The target is the 5'-nucleotidase SurE from Bacillota.

Target sequence: MRVLLTNDDGFYAEGLQTLYTHIKELAEVIIVAPDQERSAVGHGITMHHPLRAKVVDENENENTAQWMVNGTPADCVKLALEHLIKNNPPDLIISGINRGPNLGSDVLYSGTVSAAIEGSFYKIPSLATSLAGFTKMDFNPAADFVAKNLLSLKELATDSTLNLNFPCSDKNDNFAGYRGVRFTRMGIRTYRNVIEERKDPRGQIYFWMAGEPISCNQEPDTDIQAVDEGYISVTPLHSDFTDLKFLDKYGNCSNKLSII

Starting nanobody, numbered sequentially along the chain: EVQLVESGGGTVQPGGSLRLSCEVSGTIFEIIQMGWDRQAPGKQRELVATINSDGETLYADSVKGRFAISRDKDKNTVYLEMNNLKPEDTAVYYCDVLVLNPERPELKFSWGQGTQVTVSS

Computed backbone of the complex, before any changes:
């Protein structure tokens, strides 16, 4: 079994390196990851600048090589599949483990999720993985779960990209384990105080994009609620944004709109 | 609830063989994955082998070529055939299953109580 690892936190990020340590004894692991953090870039790809890939561990064989790329998470996946490992593609792509959750509508801004979605364009089972929390995070419980379930996660990701969000595990607490795993839908995240106006030392106005999440999601079948209750959230995602319910309802009613 | 009963553990000499079995009973909806973990004294619990619903297998490098996982779908039983046993294989071996509940779209792990395997030199 061959696994491609990537992320949006960068090659040296603790989440990626912890995941690598847990799976390298079970599977052949290839890493193609950004040279620095790429958070909040969405599904961006680099079009107007050259991509450069640097081999990190020259002692690895061609089946376990590691690269840093000066690009987005999606760039890493595309470069790997179109060139670096084109003739020996992976059986599974895992993006993460991200420092911080990718829940609800925040998925649309996630480089972690975008890398996994990029893999699904190539018909390769793909996972996005994220650990909730802010400080003192322990990636080992989440990495252990992914490693133990590699075969099942690959099988479940055959027709959908899976977005996994893990409840927080703190290095200072005895982690009692996850309460279980839920298949979820995306919750709704809302924020307050999104824009902060400030002045620089010269008195010119500038703006920070900020915001605090509002706790308004109460539905038990959502990713946000599952993580809040201590469950691992598994959200199946489509790369095809088509609203099939709309087509079922209005597919034969094109005369409702005027065409010249 | 699911219940797991491991059997087949014991003491063997180096180079010997054992066959572990684990029968899954109780209210079973759908078994997604079966597997074996082990824990040696003073060490962390580690994955040994897994088998999914399609019969694909995954092994830890330390046991590749020596251990074989298999299952009997009709009996809801998973087996671990352990060959060419080494002193470092001495551990408590735990059976595990991953079960889907279709009425509540949740996955749940269940573990057995474990069976002792001792490889004495």
């Amino acid at each position: 079994m061959r696994v491609l690892l990537t992320n949006d936190d960068g090659f040296y990020a603790e989440g990626l390196q912890t995941l690598y340590t847990h799976i390298k004894e079970l599977a052949e692991v290839i890493i193609v990851a950004p040279d620095q953090e790429r958070s909040a870039v969405g599904h961006g790809i680099t079009m107007h600048h050259p991509l450069r890939a640097k081999v990190v561990d020259e002692n690895e064989n061609e089946n376990t090589a590691q690269w840093m790329v000066n690009g987005t998470p999606a760039d890493c996946v595309k470069l790997a599949l179109e060139h670096l490992i084109k003739n020996n593609p992976p059986d599974l792509i895992i993006s993460g483990i991200n420092r911080g959750p990718n829940l609800g509508s925040d998925v649309l801004y996630s480089g972690t999720v975008s890398a996994a979605i990029e893999g699904s364009f190539y018909k390769i089972p793909s996972l996005a993985t994220s650990l909730a929390g802010f400080t003192k995070m322990d990636f080992n419980p989440a990495a252990d779960f992914v490693a133990k379930n590699l075969l099942s996660l690959k099988e479940l990701a055959t027709d959908s990209t899976l977005n996994l969000n893990f409840p927080c595990s703190d290095k200072n607490d005895n982690f009692a384990g996850y309460r279980g795993v839920r298949f979820t839908r995306m919750g709704i995240r809302t924020y307050r105080n999104v824009i902060e106006e400030r002045k620089d030392p010269r008195g010119q106005i500038y703006f920070w994009m900020a915001g605090e999440p509002i706790s308004c999601n109460q539905e038990p079948d959502t990713d946000i609620q599952a993580v809040d209750e201590g469950y691992i959230s598994v959200t199946p995602l489509h790369s095809d944004f088509t609203d099939l319910k709309f087509l079922d309802k209005y597919g034969n009613c094109s005369n409702k709109l005027s065409i010249i | 609830e699911v219940q797991l009963v491991e059997s087949g553990g014991g003491t063997v000499q180096p180079g010997g063989s054992l066959r572990l079995s684990c029968e899954v009973s109780g209210t079973i909806f759908e078994i997604i994955q079966m597997g074996w973990d082990r824990q040696a004294p003073g060490k962390q619990r580690e994955l040994v082998a897994t088998i999914n619903s399609d019969g694909e297998t995954l092994y830890a490098d330390s046991v590749k070529g020596r251990f074989a996982i298999s299952r009997d779908k009709d009996k809801n039983t998973v087996y671990l055939e352990m060959n060419n046993l080494k002193p470092e294989d001495t551990a408590v071996y735990y059976c595990d299953v991953l079960v889907l509940n279709p009425e509540r779209p949740e996955l749940k792990f269940s573990w057995g109580q474990g069976t002792q395997v001792t490889v004495s030199s």

All structures and binding effects described here are computational predictions, not measurements.

## Candidate 1: Thr50Gln

Placed in the starting nanobody, which is the initial reference, Thr50Gln appears strongly unfavorable to predicted binding. Thr50 in CDR2 only grazes target Lys148 and Leu151, and with glutamine there the binder has no reliable placement on the target. The longer side chain may not fit, but the light original contacts do not explain so large a loss.

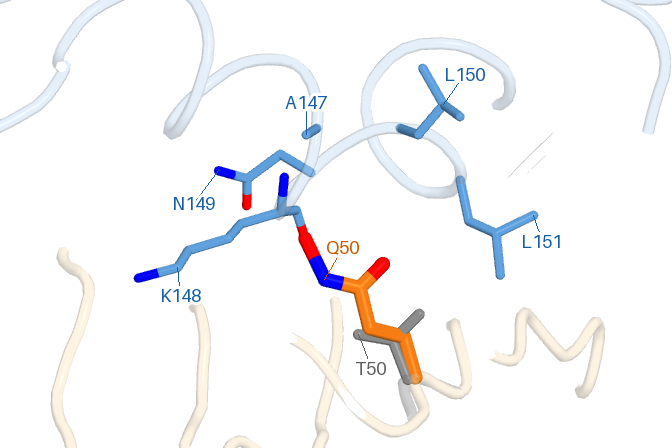
Thr50Gln beside target Lys148 and Leu151, with the old side chain in gray, the new one in orange and target residues in blue. Only one of the repeated predictions is pictured each time, with dashes for its possible hydrogen bonds; the description keeps to bonds found in a majority of the models.

## Candidate 2: Leu58Gln

The computed binding outcome for Leu58Gln, compared with the reference, is a large loss. Leu58 in CDR2 rests on a hydrophobic patch formed by target Met1, Leu26, Leu150 and Leu151. The mutant gives no well-defined complex, plausibly because a polar amide is costly to bury among these nonpolar side chains.

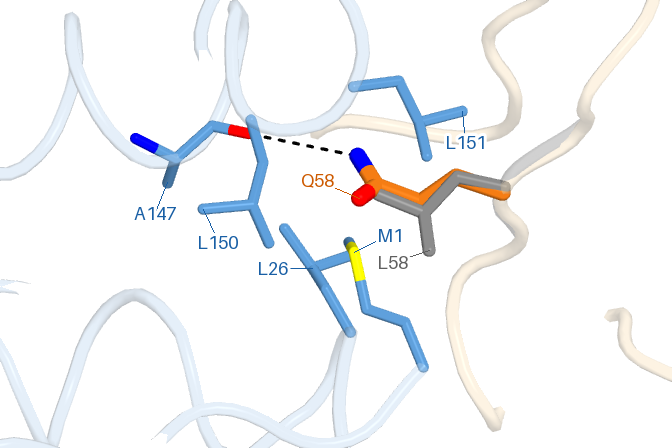
Leu58Gln with target Met1, Leu26, Leu150 and Leu151.

## Candidate 3: Ile32Val + Thr57Asp + Leu107Arg + Phe109Tyr

Ile32Val + Thr57Asp + Leu107Arg + Phe109Tyr is predicted to be highly unfavorable for binding. Binder Ile32 and Thr57 make only marginal contact. In CDR3, Phe109 lies against target Lys148, while Leu107 packs against target Val181 and Phe183 and shares a backbone hydrogen bond with the valine. The mutant's binding mode is uncertain. Arginine on a nonpolar strand surface is a likely liability, although its effect is not isolated.

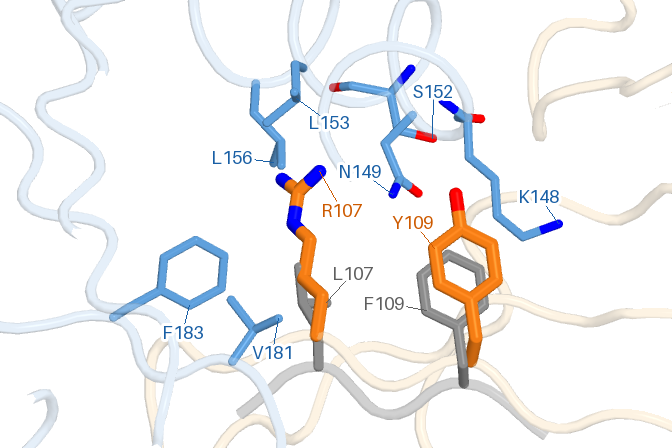
Leu107Arg and Phe109Tyr overlaid on the reference pose, with target Lys148, Val181 and Phe183.

## Candidate 4: Gln33Glu

For the binder carrying Gln33Glu, modelled association is strongly disfavored relative to the reference. Gln33 in CDR1 hydrogen-bonds to target Ser152 and to the backbone of target Lys148. Glutamate has almost the same shape, but its charged side chain cannot donate a hydrogen bond to a backbone carbonyl. This may be why no dependable complex emerges.

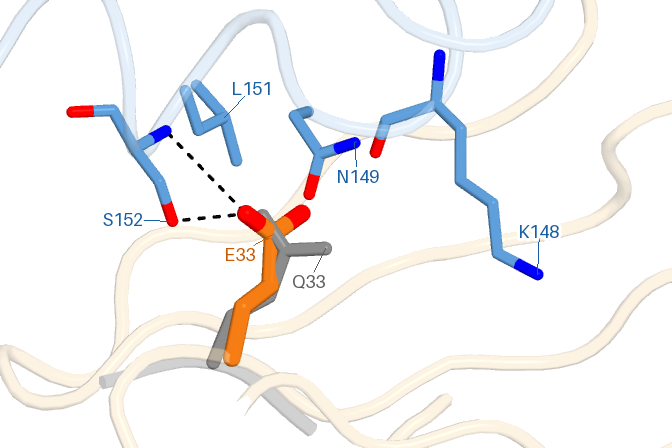
Gln33Glu with target Lys148, Asn149 and Ser152.

## Candidate 5: Leu98Phe

The effect of Leu98Phe is to reduce predicted binding sharply. Leu98 in CDR3 just brushes target Asn149, and the phenylalanine variant cannot be positioned with confidence. The contacts offer little explanation, though a rigid ring could crowd the interface or disturb the loop.

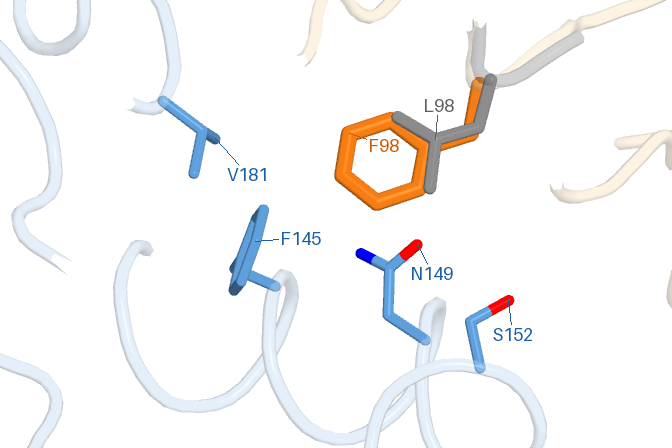
Leu98Phe with target Phe145, Asn149, Ser152 and Val181.

## Candidate 6: Ile32Gln + Leu58Ala + Leu98Ser + Leu100Asn

Ile32Gln + Leu58Ala + Leu98Ser + Leu100Asn is expected to render the nanobody a much weaker binder than the reference. Binder Ile32, Leu98 and Leu100 touch the target lightly, whereas Leu58 covers the hydrophobic patch. With all four made smaller or polar, no clear binding mode remains. Lost nonpolar packing is a reasonable cause, but it cannot be assigned to one mutation.

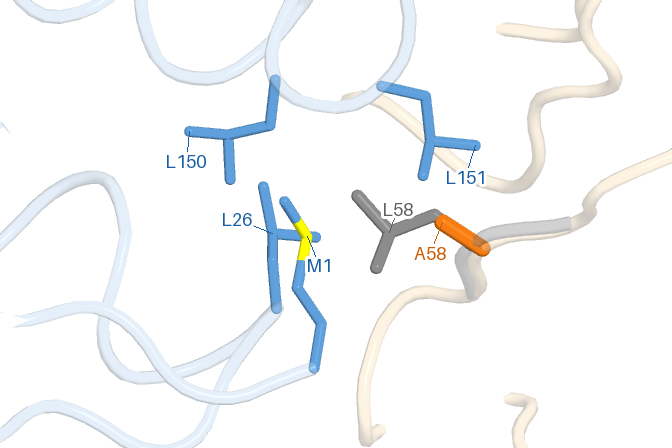
Leu58Ala overlaid on the reference pose, with target Met1, Leu26, Leu150 and Leu151.

## Candidate 7: Glu56Val

Introduced into the reference, Glu56Val seems very unfavorable to computed binding. Glu56 in CDR2 forms a salt bridge with target Lys154 and leans on target Leu151. The mutant has no trustworthy pose. Valine is short and uncharged, so it presumably gives up the ion pair without adding enough packing to compensate.

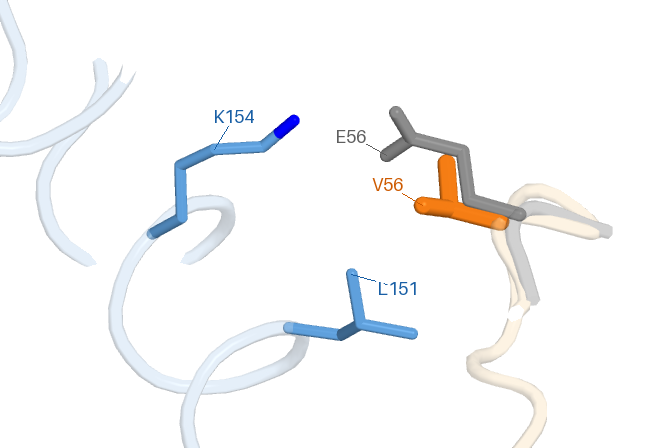
Glu56Val overlaid on the reference pose, with target Leu151 and Lys154.

## Candidate 8: Glu56Met + Phe109Ile

Against the reference, the predicted binding outcome for Glu56Met + Phe109Ile is a large loss. Methionine offers more reach than valine but likewise cannot form a salt bridge with target Lys154, and isoleucine removes the ring that lies on target Lys148. The new contacts are unresolved. The result fits a need for negative charge at binder position 56, although either mutation could be responsible.

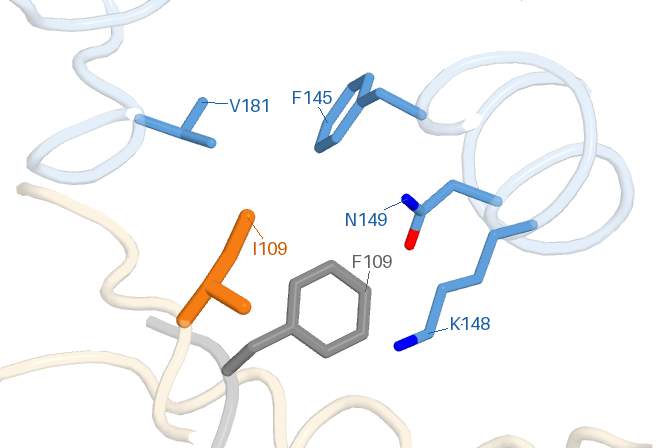
Phe109Ile with target Phe145, Lys148 and Asn149.

## Candidate 9: Leu58Thr + Leu98Lys

Leu58Thr + Leu98Lys is strongly unfavorable for modelled binding. Threonine offers less nonpolar surface to the patch around target Leu26 and Leu151, while lysine puts a charge where binder Leu98 skims target Asn149. No convincing complex results. Both positions also fare poorly when mutated alone to other residues, so both changes may contribute.

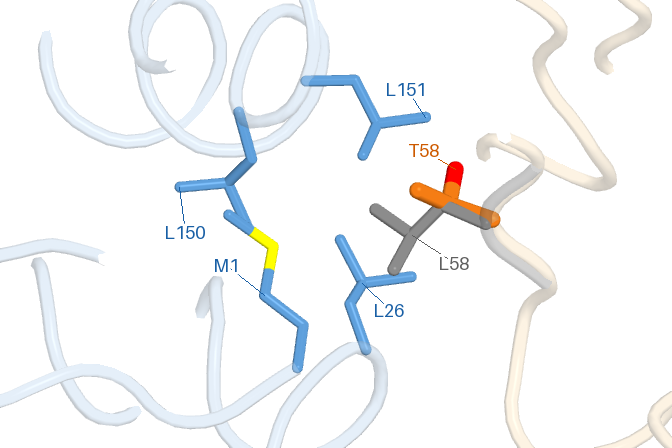
Leu58Thr overlaid on the reference pose, with target Met1, Leu26, Leu150 and Leu151.

## Candidate 10: Pro105Ala + Leu107Met

For the binder carrying Pro105Ala + Leu107Met, predicted association is strongly favored over the reference. These CDR3 positions keep their backbone hydrogen bonds, Ala105 to target Phe183 and Met107 to target Val181. Met107 retains leucine's packing on both residues and also reaches target Leu156. Ala105 gives up proline's packing on the phenylalanine, and binder Asn52 and Glu56 lose theirs on target Leu151.

The longer, flexible methionine may fill the nonpolar space between strand and helix better, and removing proline may let the loop settle. Their contributions are not separated. This candidate becomes the reference.

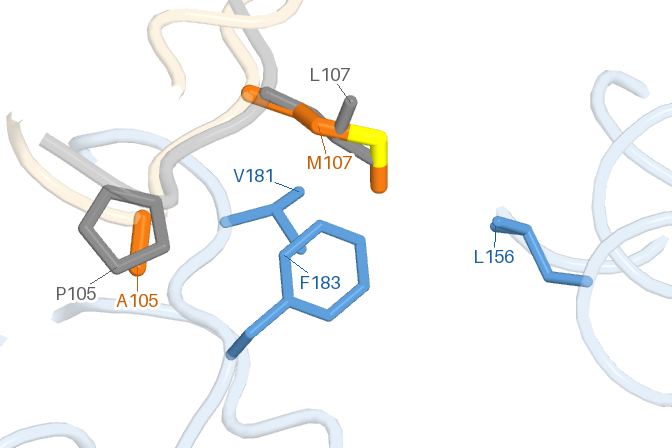
Leu107Met and Pro105Ala with target Leu156, Val181 and Phe183.

## Candidate 11: Phe109His

The effect of Phe109His is to boost predicted binding. In the current reference, Phe109 packs against target Phe145, Lys148 and Asn149. Histidine keeps the lysine contact and exchanges the others for a hydrogen bond to the asparagine, while binder Gln33 gains packing on target Ser152. A smaller, polar ring appears to suit this partly polar surface, and the mutation is carried forward.

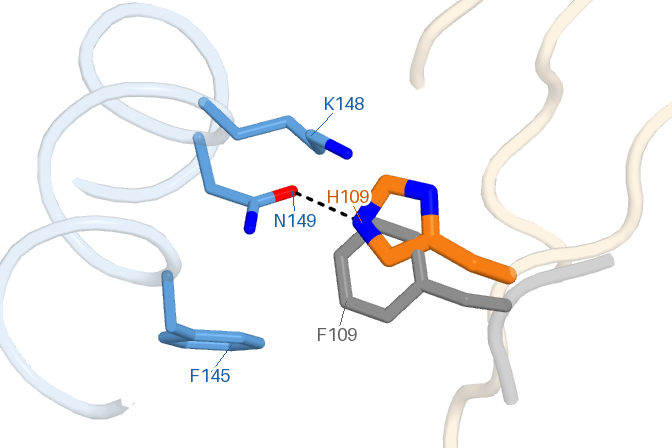
Phe109His with target Phe145, Lys148 and Asn149.

## Candidate 12: Arg104Lys

Arg104Lys is expected to leave the nanobody about as potent a binder as the reference. Arg104 in CDR3 sits near the like charge of target Arg182, and lysine makes no persistent target contact. Any relief of repulsion seems too small to matter, and the mutation is not retained.

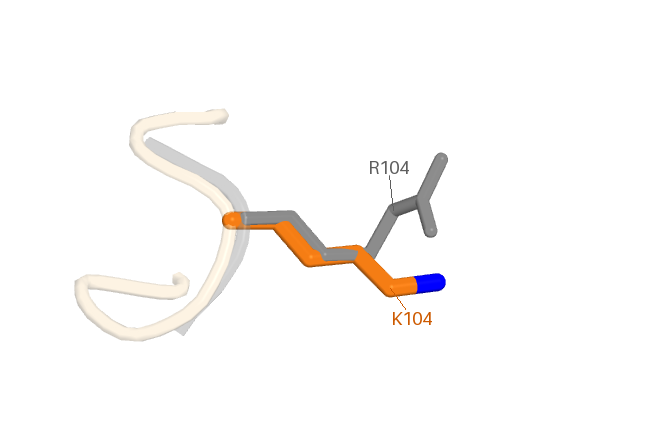
Arg104Lys, with no target residue near enough to be drawn.

## Candidate 13: Tyr59Val + Glu106Phe + Met107Val + Lys108Trp

In the reference background, Tyr59Val + Glu106Phe + Met107Val + Lys108Trp appears highly unfavorable to predicted binding. Binder Tyr59 and Lys108 are peripheral, but Glu106 forms a salt bridge with target Arg182, and Met107 spans target Leu156, Val181 and Phe183. The mutant lacks a reliable pose. Removing the ion pair and shortening the hydrophobic side chain are both plausible causes, though neither is tested alone.

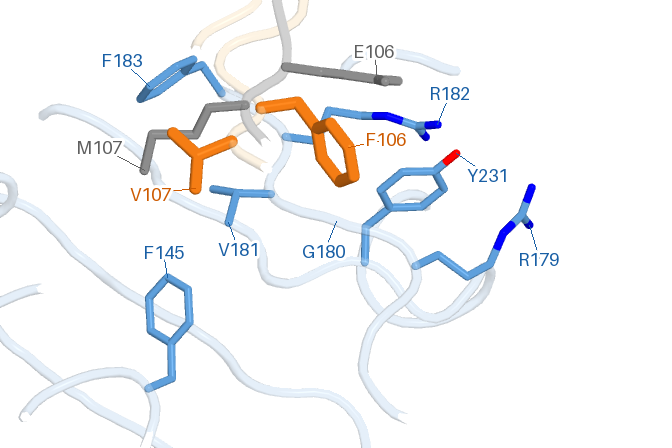
Met107Val and Glu106Phe overlaid on the reference pose, with target Val181, Arg182 and Phe183.

## Candidate 14: Asp96Glu

The computed binding outcome for Asp96Glu, relative to the reference, is a loss. Asp96 in CDR3 forms a salt bridge with target Lys148 in the starting design but only grazes it in the reference. Glutamate holds no steady contact, and binder His109 loses its packing on that lysine, suggesting that the longer side chain unsettles its surroundings. A new hydrogen bond from Gln33 to target Asn149 and restored packing of Glu56 on target Leu151 do not compensate.

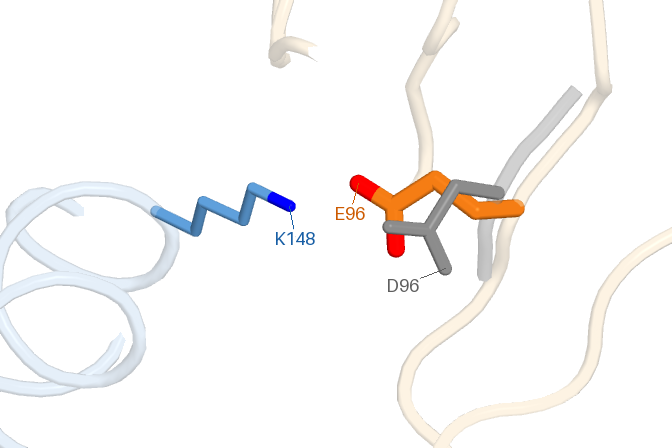
Asp96Glu with target Lys148.

## Candidate 15: Ile32Met + Asn52Thr + Asp54Lys + His109Thr

Ile32Met + Asn52Thr + Asp54Lys + His109Thr is predicted to be favorable for binding. In CDR2, Asp54 faces the like charge of target Glu155, whereas Lys54 packs against that residue and forms a salt bridge. In CDR1, Met32 reaches target Leu156, where isoleucine only skims target Ser152 and Glu155. Thr52 lies against target Leu151.

Thr109 gives up histidine's contacts, and binder Ser53 loses its hydrogen bond to target Glu155. Gln33 trades packing on target Ser152 for a hydrogen bond to target Asn149, and Ala105 gains packing on target Phe183. The charge reversal and added nonpolar contact may outweigh the losses, but no single mutation can be credited. All four enter the reference.

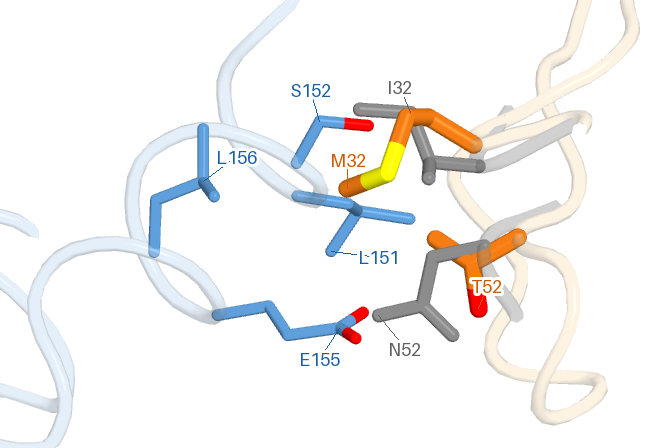
Asn52Thr and Ile32Met with target Leu151, Ser152, Glu155 and Leu156.

## Candidate 16: Leu58His + Leu100Gly

With Leu58His + Leu100Gly, modelled association is strongly disfavored relative to the reference. Binder Leu58 still covers the hydrophobic patch, and Leu100 in CDR3 now rests on target Phe183. The mutant cannot be placed reliably. A polar ring probably suits the patch poorly, while glycine removes a packing side chain and may loosen the loop.

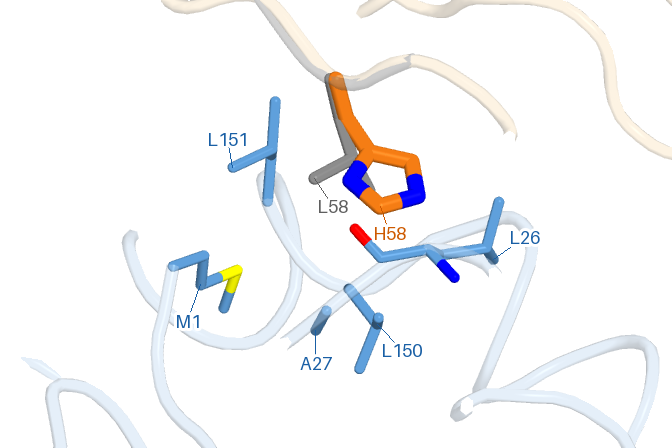
Leu58His overlaid on the reference pose, with target Met1, Leu26, Leu150 and Leu151.

## Candidate 17: Phe29Asp + Val99Leu + Ala105Gly + Lys108Asn

The net effect of Phe29Asp + Val99Leu + Ala105Gly + Lys108Asn is to leave predicted binding about where it is. Binder positions 29 and 99 make no lasting target contact before or after, and position 108 stays at the margin near target Arg179. Gly105 loses packing on target Phe183 but keeps the backbone hydrogen bond, which suggests that the main chain matters most there. The reference is unchanged.

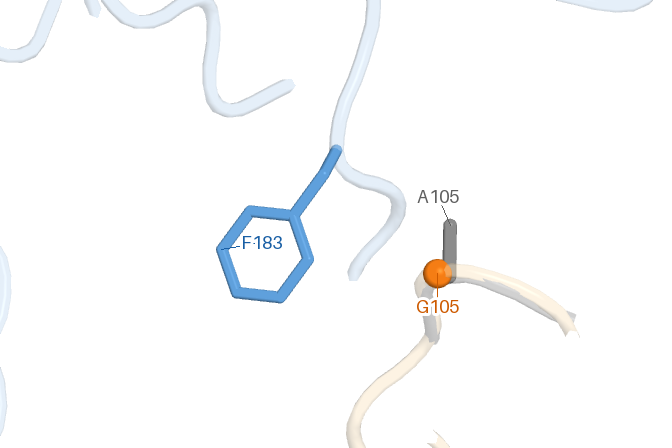
Ala105Gly with target Phe183.

## The best design and what the target favors

Candidate 15 is the best design, with predicted binding far better than that of the starting nanobody. It carries Ile32Met + Asn52Thr + Asp54Lys + Pro105Ala + Leu107Met + Phe109Thr.

Final sequence: EVQLVESGGGTVQPGGSLRLSCEVSGTIFEIMQMGWDRQAPGKQRELVATITSKGETLYADSVKGRFAISRDKDKNTVYLEMNNLKPEDTAVYYCDVLVLNPERAEMKTSWGQGTQVTVSS

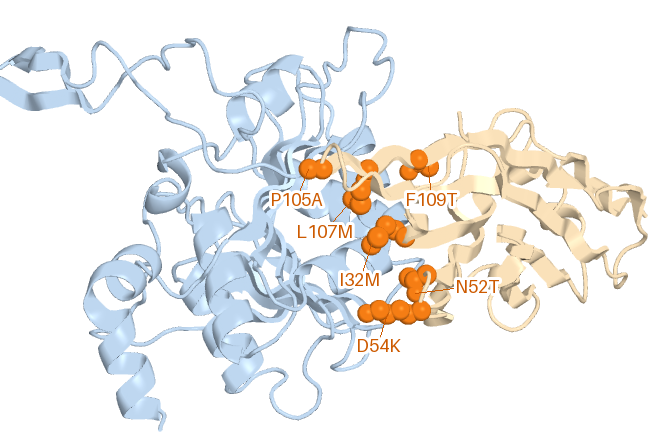
The final complex, with the target in pale blue, the binder in pale orange and side chains that differ from the start as orange spheres.

The predictions favor two hydrophobic anchors. One is leucine at binder position 58, on target Met1, Leu26, Leu150 and Leu151. The other is a long, flexible nonpolar residue at position 107, with methionine bridging target Leu156, Val181 and Phe183, supported by binder Met32 and Leu100. Backbone hydrogen bonds from positions 105 and 107 hold CDR3 along the target strand, and a small residue suffices at 105.

Around these anchors, the favored designs match the target's polar groups. Binder Gln33 supplies a hydrogen-bonding amide, while Asp37, Glu56 and Glu106 pair with target Lys148, Lys154 and Arg182, respectively. Lysine at position 54 complements target Glu155, although it is tested only in combination, and Asp37 is never varied. Position 109 accepts a smaller polar residue, either histidine or, alongside other mutations, threonine.

The predictions argue against small or polar residues at binder position 58, glutamate at 33 and loss of the acid at 56. On evidence from combined mutations only, they also disfavor arginine or valine at 107 and phenylalanine at 106. Larger side chains fare poorly at positions 50, 96 and 98, so light contact with the target should not be taken as a sign of spare room.